User: What is the target, and where does the minibinder sit on it?

Target sequence: MDHYVKMEDGKVMPIQEMLKSIERYNPEHLKVIEAYVEDQAKDNKYDLEANLACLKLYQFNPQMMNLDVTYTILLKSLTNFPHTDFVLCKCLLLPAQMNDDSVKEIVYLADILEKCDFTLFWSRVQKNPQFFKKITGFSESIRKFVCHVVGITFQSIEKQYLVRLLGDVDDKVLNAWVKKNGWKEEGEYILVAQQEGNIKTKHITEKIDFENLGPLMANCL

Starting binder sequence: SSSGSLSKEIIKELVKELADLGERFMKNFPETKQEVIELAKEFKESGAFELISEEILEAAKELGLDEAAQRGVIMILDAIKIFI

Model: The target is eukaryotic translation initiation factor 3 subunit K from the mosquito Culex quinquefasciatus. The site is mostly helical, taking in the target's Leu19 to Glu28 and its Lys56, Gln59, Phe60 and Pro62. The 84-residue binder faces it with helices 1, 2 and 4. All structures and binding effects here are computed predictions, with no experimental measurements behind them. Each mutant is compared with the template, the best design so far, and its substitutions carry forward only if it ranks better.

User: What happens on changing the binder's arginine 71 to tyrosine?

Model: The mutant ranks worse. Arg71, in helix 4, rests against the target's Pro62, whereas tyrosine only grazes target Gln59, Phe60 and Leu94. A rigid ring may fit this spot less well than a long, flexible chain.

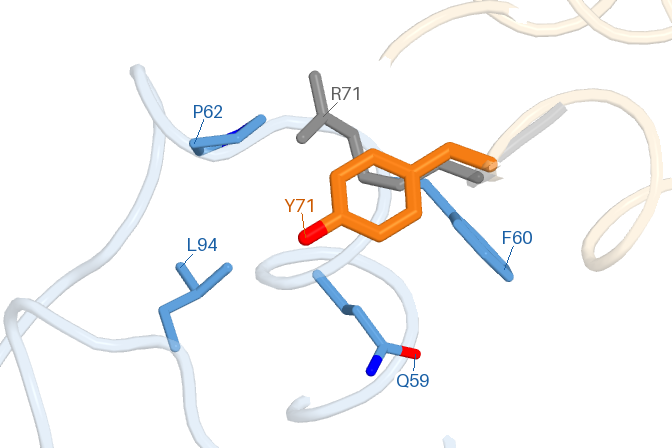
Arginine 71 to tyrosine, with the old side chain gray, the new one orange, and target Gln59, Phe60, Pro62 and Leu94 blue. Only one of the repeated predictions is pictured each time, with dashes for its possible hydrogen bonds; the text goes by what most predictions agree on, which may be fewer bonds.

User: What about lysine 8 to glutamate with phenylalanine 29 to threonine?

Model: The predicted effect is strongly negative, and the binder cannot be placed reliably. Its Lys8 has no lasting target contact in the template, but its Phe29, in helix 2, lies against target Ile22, Glu23, Tyr25 and Asn26. Losing that ring is the likelier cause, though the pair does not separate the effects.

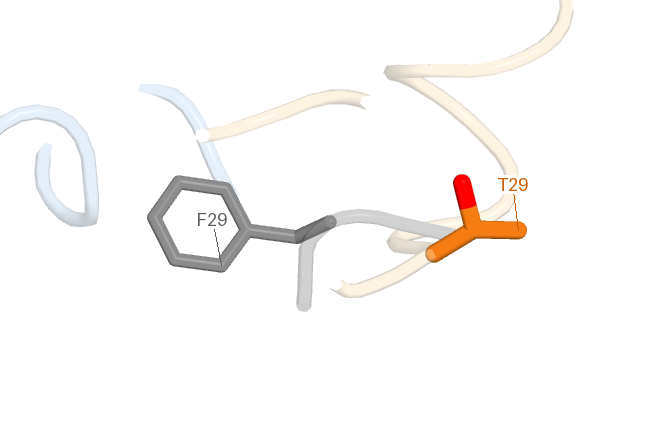
Phenylalanine 29 to threonine, with the old binder overlaid on the new pose.

User: And isoleucine 37 to arginine?

Model: It ranks worse. Either side chain, in helix 2, just brushes the target's Ile22. Elsewhere, binder Met26, Met75 and Asp78 lose packing against target Phe60, Tyr25 and Lys56, respectively. A bulky charge beside a hydrophobic patch may shift the whole fit.

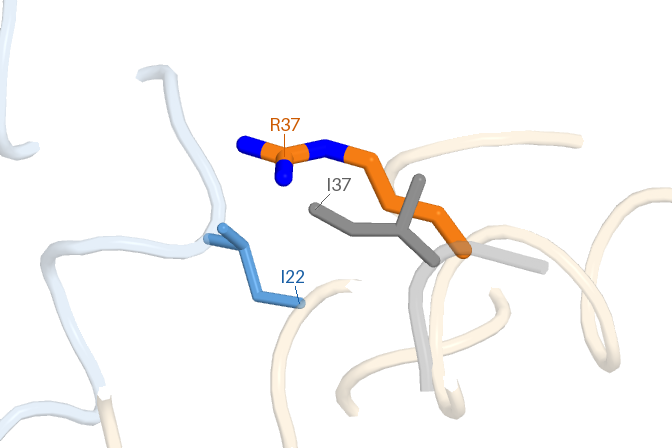
Isoleucine 37 to arginine, beside target Ile22.

User: How does isoleucine 82 to phenylalanine fare?

Model: The predicted effect is positive, and this mutant becomes the template. In helix 4, isoleucine meets the target's Arg24 and Tyr25, while phenylalanine meets its Lys20 and Arg24. The broad ring plausibly suits the long hydrocarbon stems of those basic residues. Binder Arg71 and Asp78 also gain contact with target Phe60.

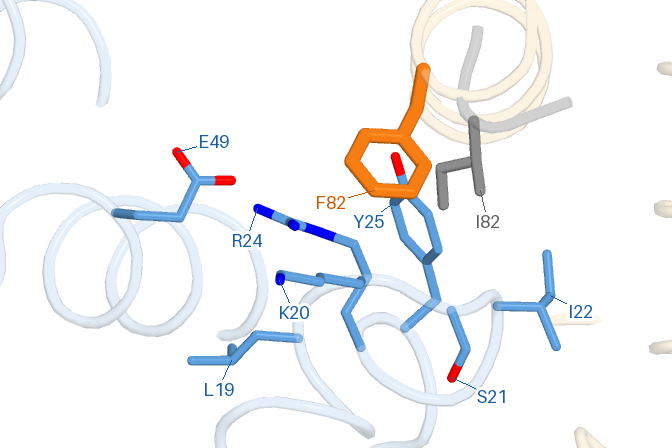
Isoleucine 82 to phenylalanine, with target residues including Lys20, Arg24 and Tyr25.

User: What does glutamate 42 to lysine do?

Model: The ranking is essentially unchanged, so the template stays. Neither side chain at this helix 2 position holds a target contact, which probably explains why reversing the charge matters so little.

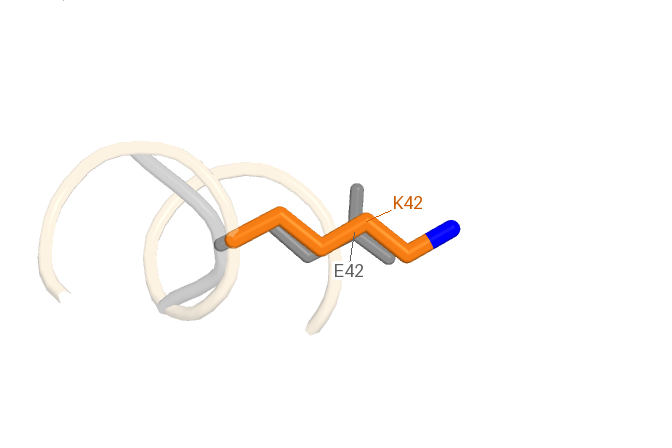
Glutamate 42 to lysine, with no target residue close enough to show.

User: What about methionine 75 to phenylalanine plus aspartate 78 to isoleucine?

Model: This mutant ranks far worse, with no dependable bound arrangement. In the template, both helix 4 residues press against the target's Tyr25 and Phe60. Binder Asp78 also hydrogen-bonds to that tyrosine and forms a salt bridge with target Lys56. An isoleucine side chain cannot make those polar links, and phenylalanine may crowd the target's rings, but either substitution could be responsible.

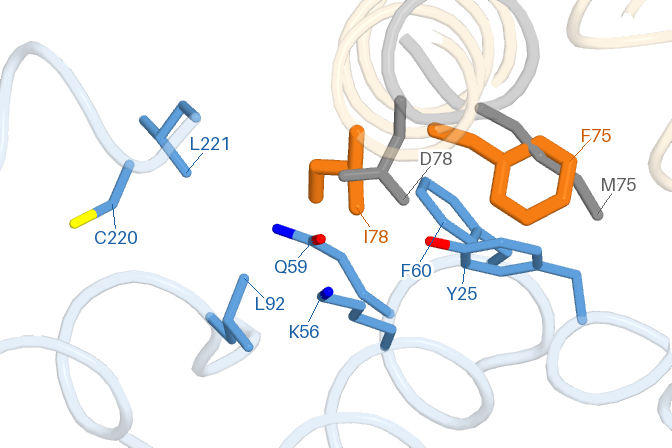
Methionine 75 to phenylalanine and aspartate 78 to isoleucine, with target residues including Tyr25, Lys56 and Phe60.

User: And phenylalanine 29 to methionine with lysine 33 to histidine?

Model: Together they have a negative predicted effect. Binder Met29 keeps none of the ring's steady contacts. Binder His33, also in helix 2, still touches target Ile22 but lacks the lysine's salt bridge to target Glu23, as might be expected of a shorter, mostly neutral residue. Both losses could contribute.

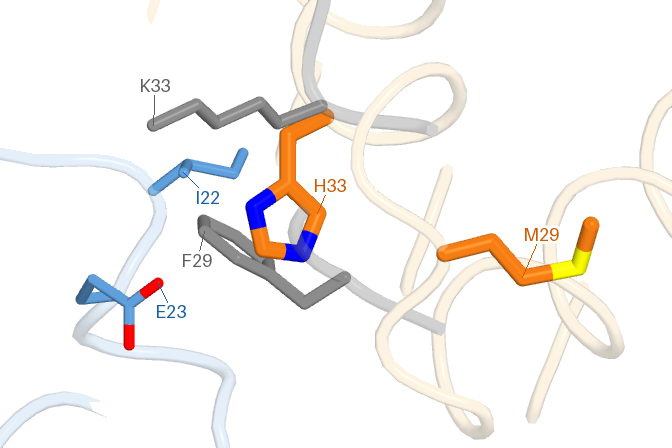
Phenylalanine 29 to methionine and lysine 33 to histidine near target Ile22 and Glu23, with the old binder overlaid on the new pose.

User: How about phenylalanine 25 to tyrosine with phenylalanine 29 to threonine?

Model: The pair ranks far worse. The binder's new tyrosine, in helix 1, keeps the packing against target Ile22 and Tyr25 and adds a hydrogen bond to that isoleucine's backbone. Binder Thr29, however, reaches only target Asn26. The added bond apparently cannot make up for the missing ring.

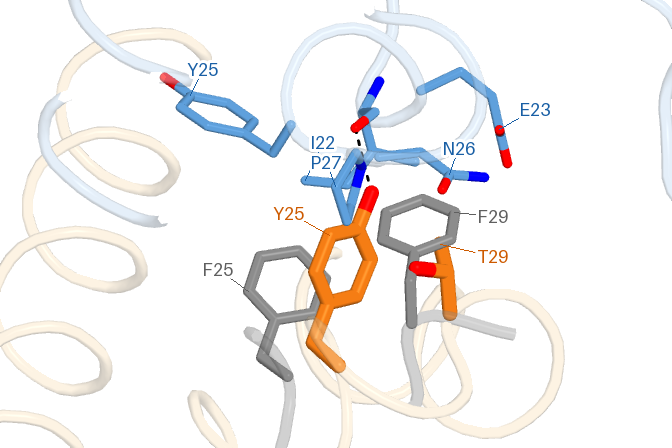
Phenylalanine 25 to tyrosine and phenylalanine 29 to threonine, with target residues including Ile22, Tyr25 and Asn26.

User: What does phenylalanine 29 to threonine do alone?

Model: The predicted effect is negative. Threonine holds no stable target contact, and binder Met26 and Ile37 lose their packing too. New hydrogen bonds from binder Asn28 to target Glu8, Asn26 and Glu28 do not compensate. This isolates a cost of replacing the binder's Phe29 and suggests that its broad aromatic face matters, consistent with the methionine mutant.

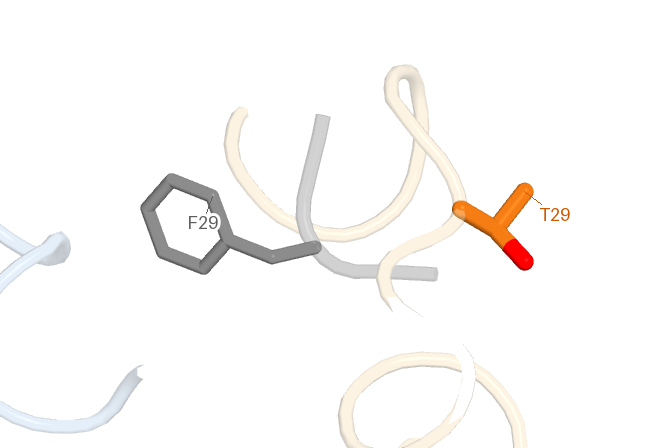
Phenylalanine 29 to threonine, with the old binder superimposed on the new pose.

User: And methionine 75 to isoleucine?

Model: It ranks slightly better and becomes the template. Both side chains sit against the target's Tyr25 and Phe60, so the contacts do not explain the small gain.

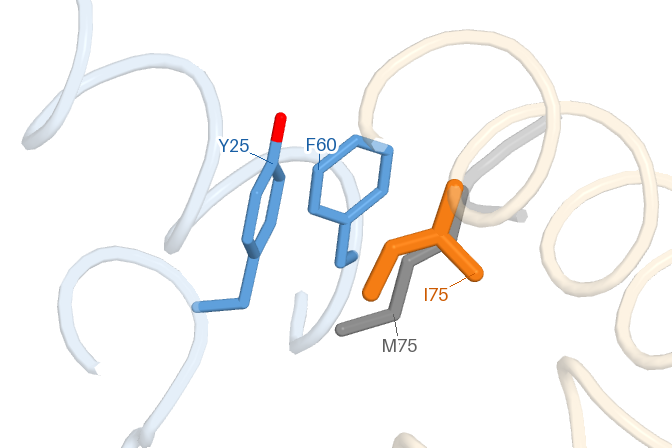
Methionine 75 to isoleucine, beside target Tyr25 and Phe60.

User: What about methionine 26 to arginine with proline 30 to asparagine?

Model: The predicted effect is positive, and both enter the template. In helix 1, methionine's packing against target Phe60 gives way to a hydrogen bond from arginine to that residue's backbone. In helix 2, asparagine settles against target Glu8, which proline only skims. Polar side chains may suit these polar groups, though neither substitution can be credited alone.

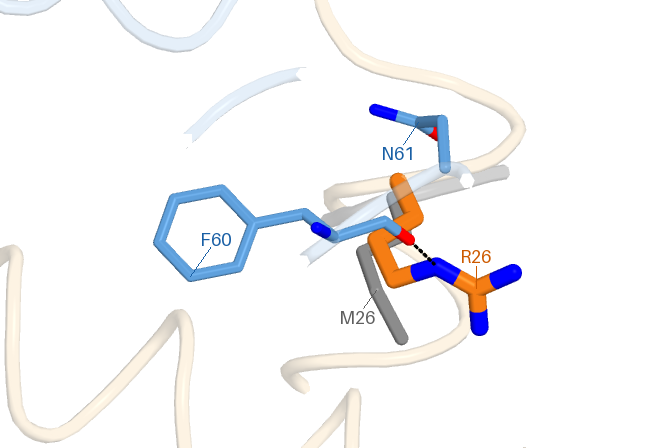
Methionine 26 to arginine, beside target Phe60 and Asn61.

User: How does isoleucine 75 to methionine with phenylalanine 83 to leucine fare?

Model: This mutant ranks slightly better and takes over as the template. The restored methionine keeps the contacts with target Tyr25 and Phe60, and leucine, also in helix 4, meets target Ile22 as phenylalanine does. Binder Val36 gains packing against target Ile22, and binder Phe82 against target Tyr25, while binder Ala79 loses a backbone hydrogen bond. A subtle repacking may be involved, but its source is unresolved.

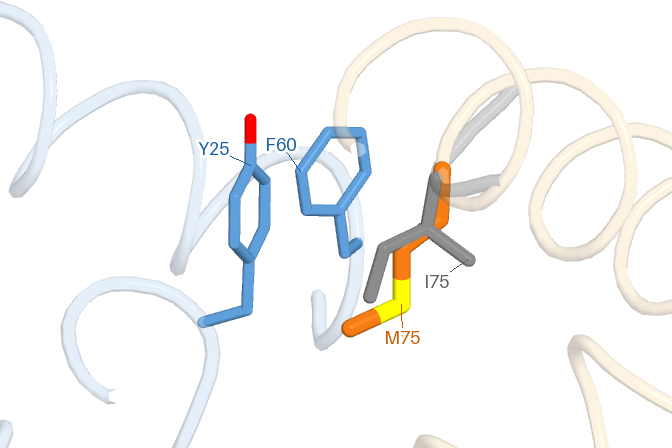
Isoleucine 75 to methionine, beside target Tyr25 and Phe60.

User: And isoleucine 74 to leucine?

Model: The predicted effect is neutral, so isoleucine stays. Both of these similar side chains make only glancing contact from helix 4 with the target's Phe60.

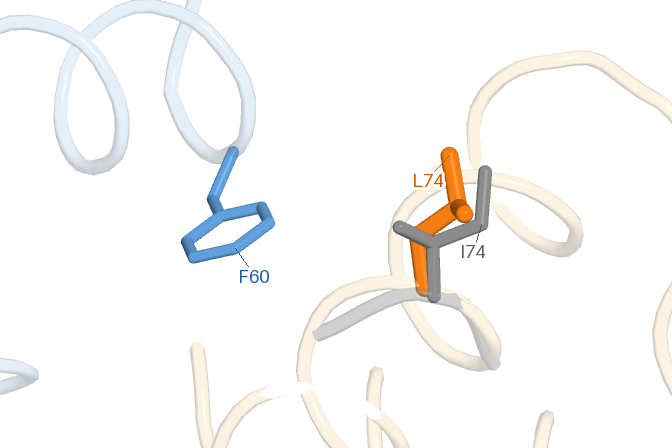
Isoleucine 74 to leucine, beside target Phe60.

User: What does phenylalanine 82 to glutamine do?

Model: It ranks worse. The template's ring spans target Lys20, Ser21, Arg24 and Tyr25, whereas glutamine retains only Arg24 and Tyr25, much like the original isoleucine. Reaching toward the target's Lys20 with a large, flat surface seems to be the advantage of phenylalanine.

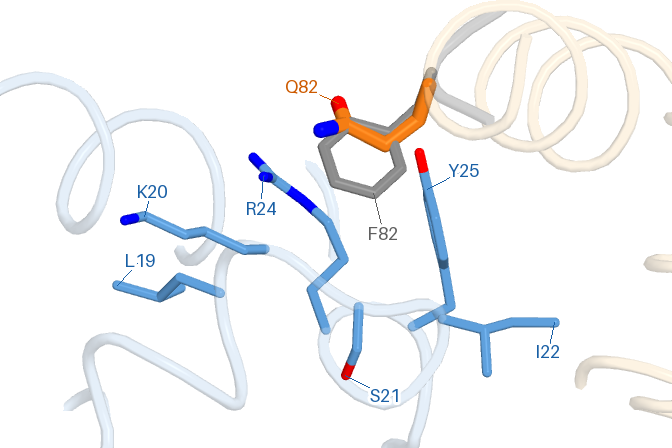
Phenylalanine 82 to glutamine, with target residues including Lys20, Ser21, Arg24 and Tyr25.

User: How about lysine 8 to serine?

Model: The mutant ranks about level with the template and is not kept. Neither residue at this helix 1 position engages the target consistently.

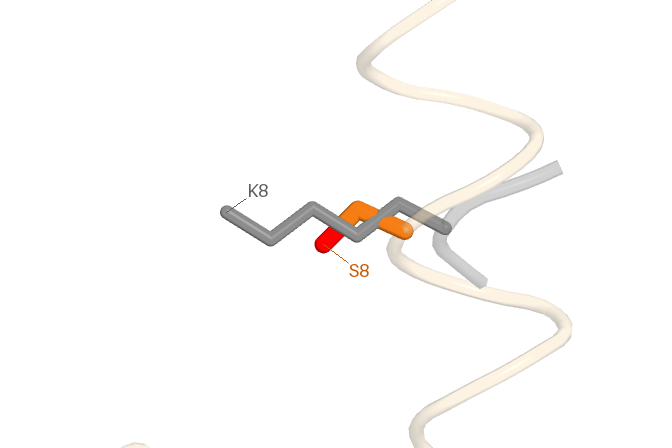
Lysine 8 to serine, with no target residue near enough to draw.

User: And serine 3 to leucine with isoleucine 74 to leucine?

Model: The ranking hardly moves, and the template stands. Binder position 3, in a loop, has no regular target contact either way. Binder Leu74 now lies against target Gln59 and Phe60, where isoleucine only brushes the latter, so extra contact need not mean stronger predicted binding.

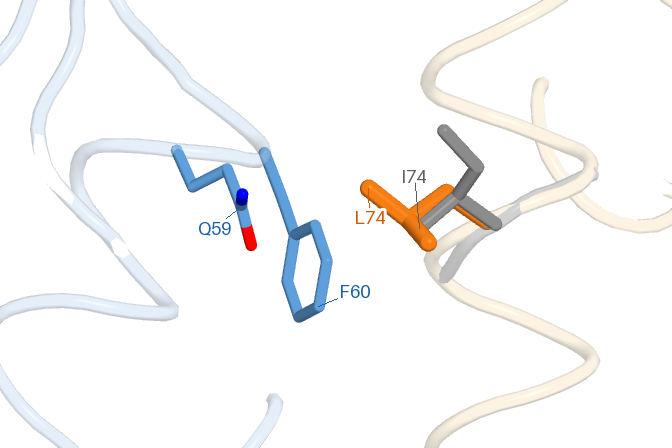
Isoleucine 74 to leucine, beside target Gln59 and Phe60.

User: What about lysine 12 to arginine with glutamate 67 to leucine?

Model: The predicted effect is negligible, and neither is kept. These positions, in helices 1 and 4, lack persistent target contacts before and after. Binder Arg71 gains a hydrogen bond to the backbone of target Gln59, without evident benefit.

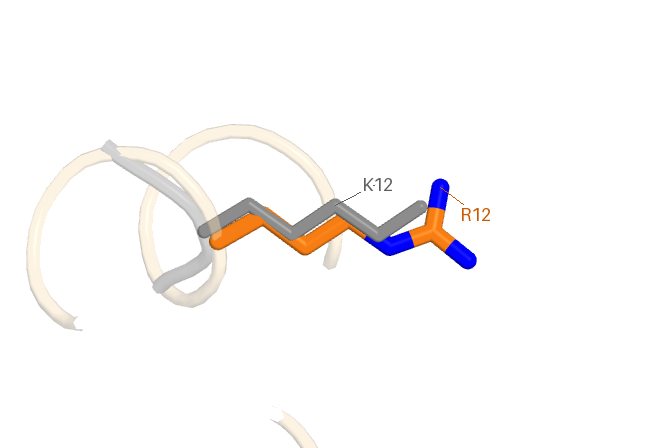
Lysine 12 to arginine, with no target residue close enough to show.

User: Which design ranks best overall, and what does this target want from a binder?

Model: The best is the current template: SSSGSLSKEIIKELVKELADLGERFRKNFNETKQEVIELAKEFKESGAFELISEEILEAAKELGLDEAAQRGVIMILDAIKFLI

It ranks far better than the start, with a confidently predicted interface. It carries methionine 26 to arginine, proline 30 to asparagine, isoleucine 82 to phenylalanine and phenylalanine 83 to leucine.

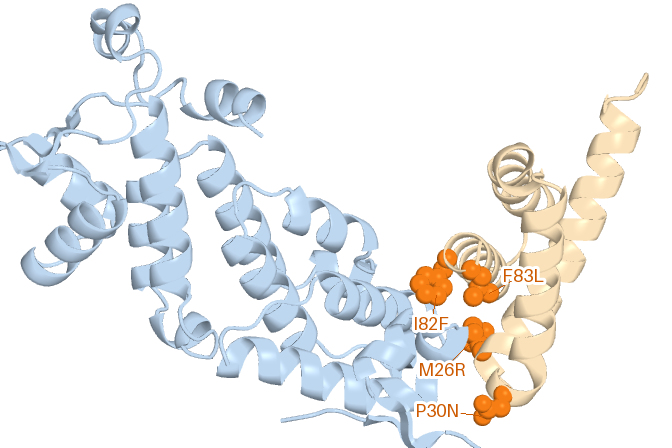
The whole final complex, with the target pale blue, the binder pale orange, and side chains that differ from the start as orange spheres.

The predictions favor hydrophobic cover over the target's Ile22, Tyr25 and Phe60. On the binder, that means phenylalanine at 29 alongside Phe25, methionine or isoleucine at 75, and support from Val36, Ile37, Ala79 and Leu83. They also favor an aromatic ring at binder position 82, across target Lys20 and Arg24.

Around that core, the favored design keeps binder Lys33 paired with target Glu23, and binder Asp78 with target Tyr25 and Lys56, although neither binder residue is varied alone. The binder's polar Arg26 and Asn30 are favored as a pair, even though the arginine's hydrogen bond is not a steady feature of the final interface.

The predictions argue against giving up the binder's rings at 29 or 82, placing arginine at 37 or tyrosine at 71, and combining phenylalanine at 75 with isoleucine at 78. Substitutions confined to positions away from the interface make little predicted difference.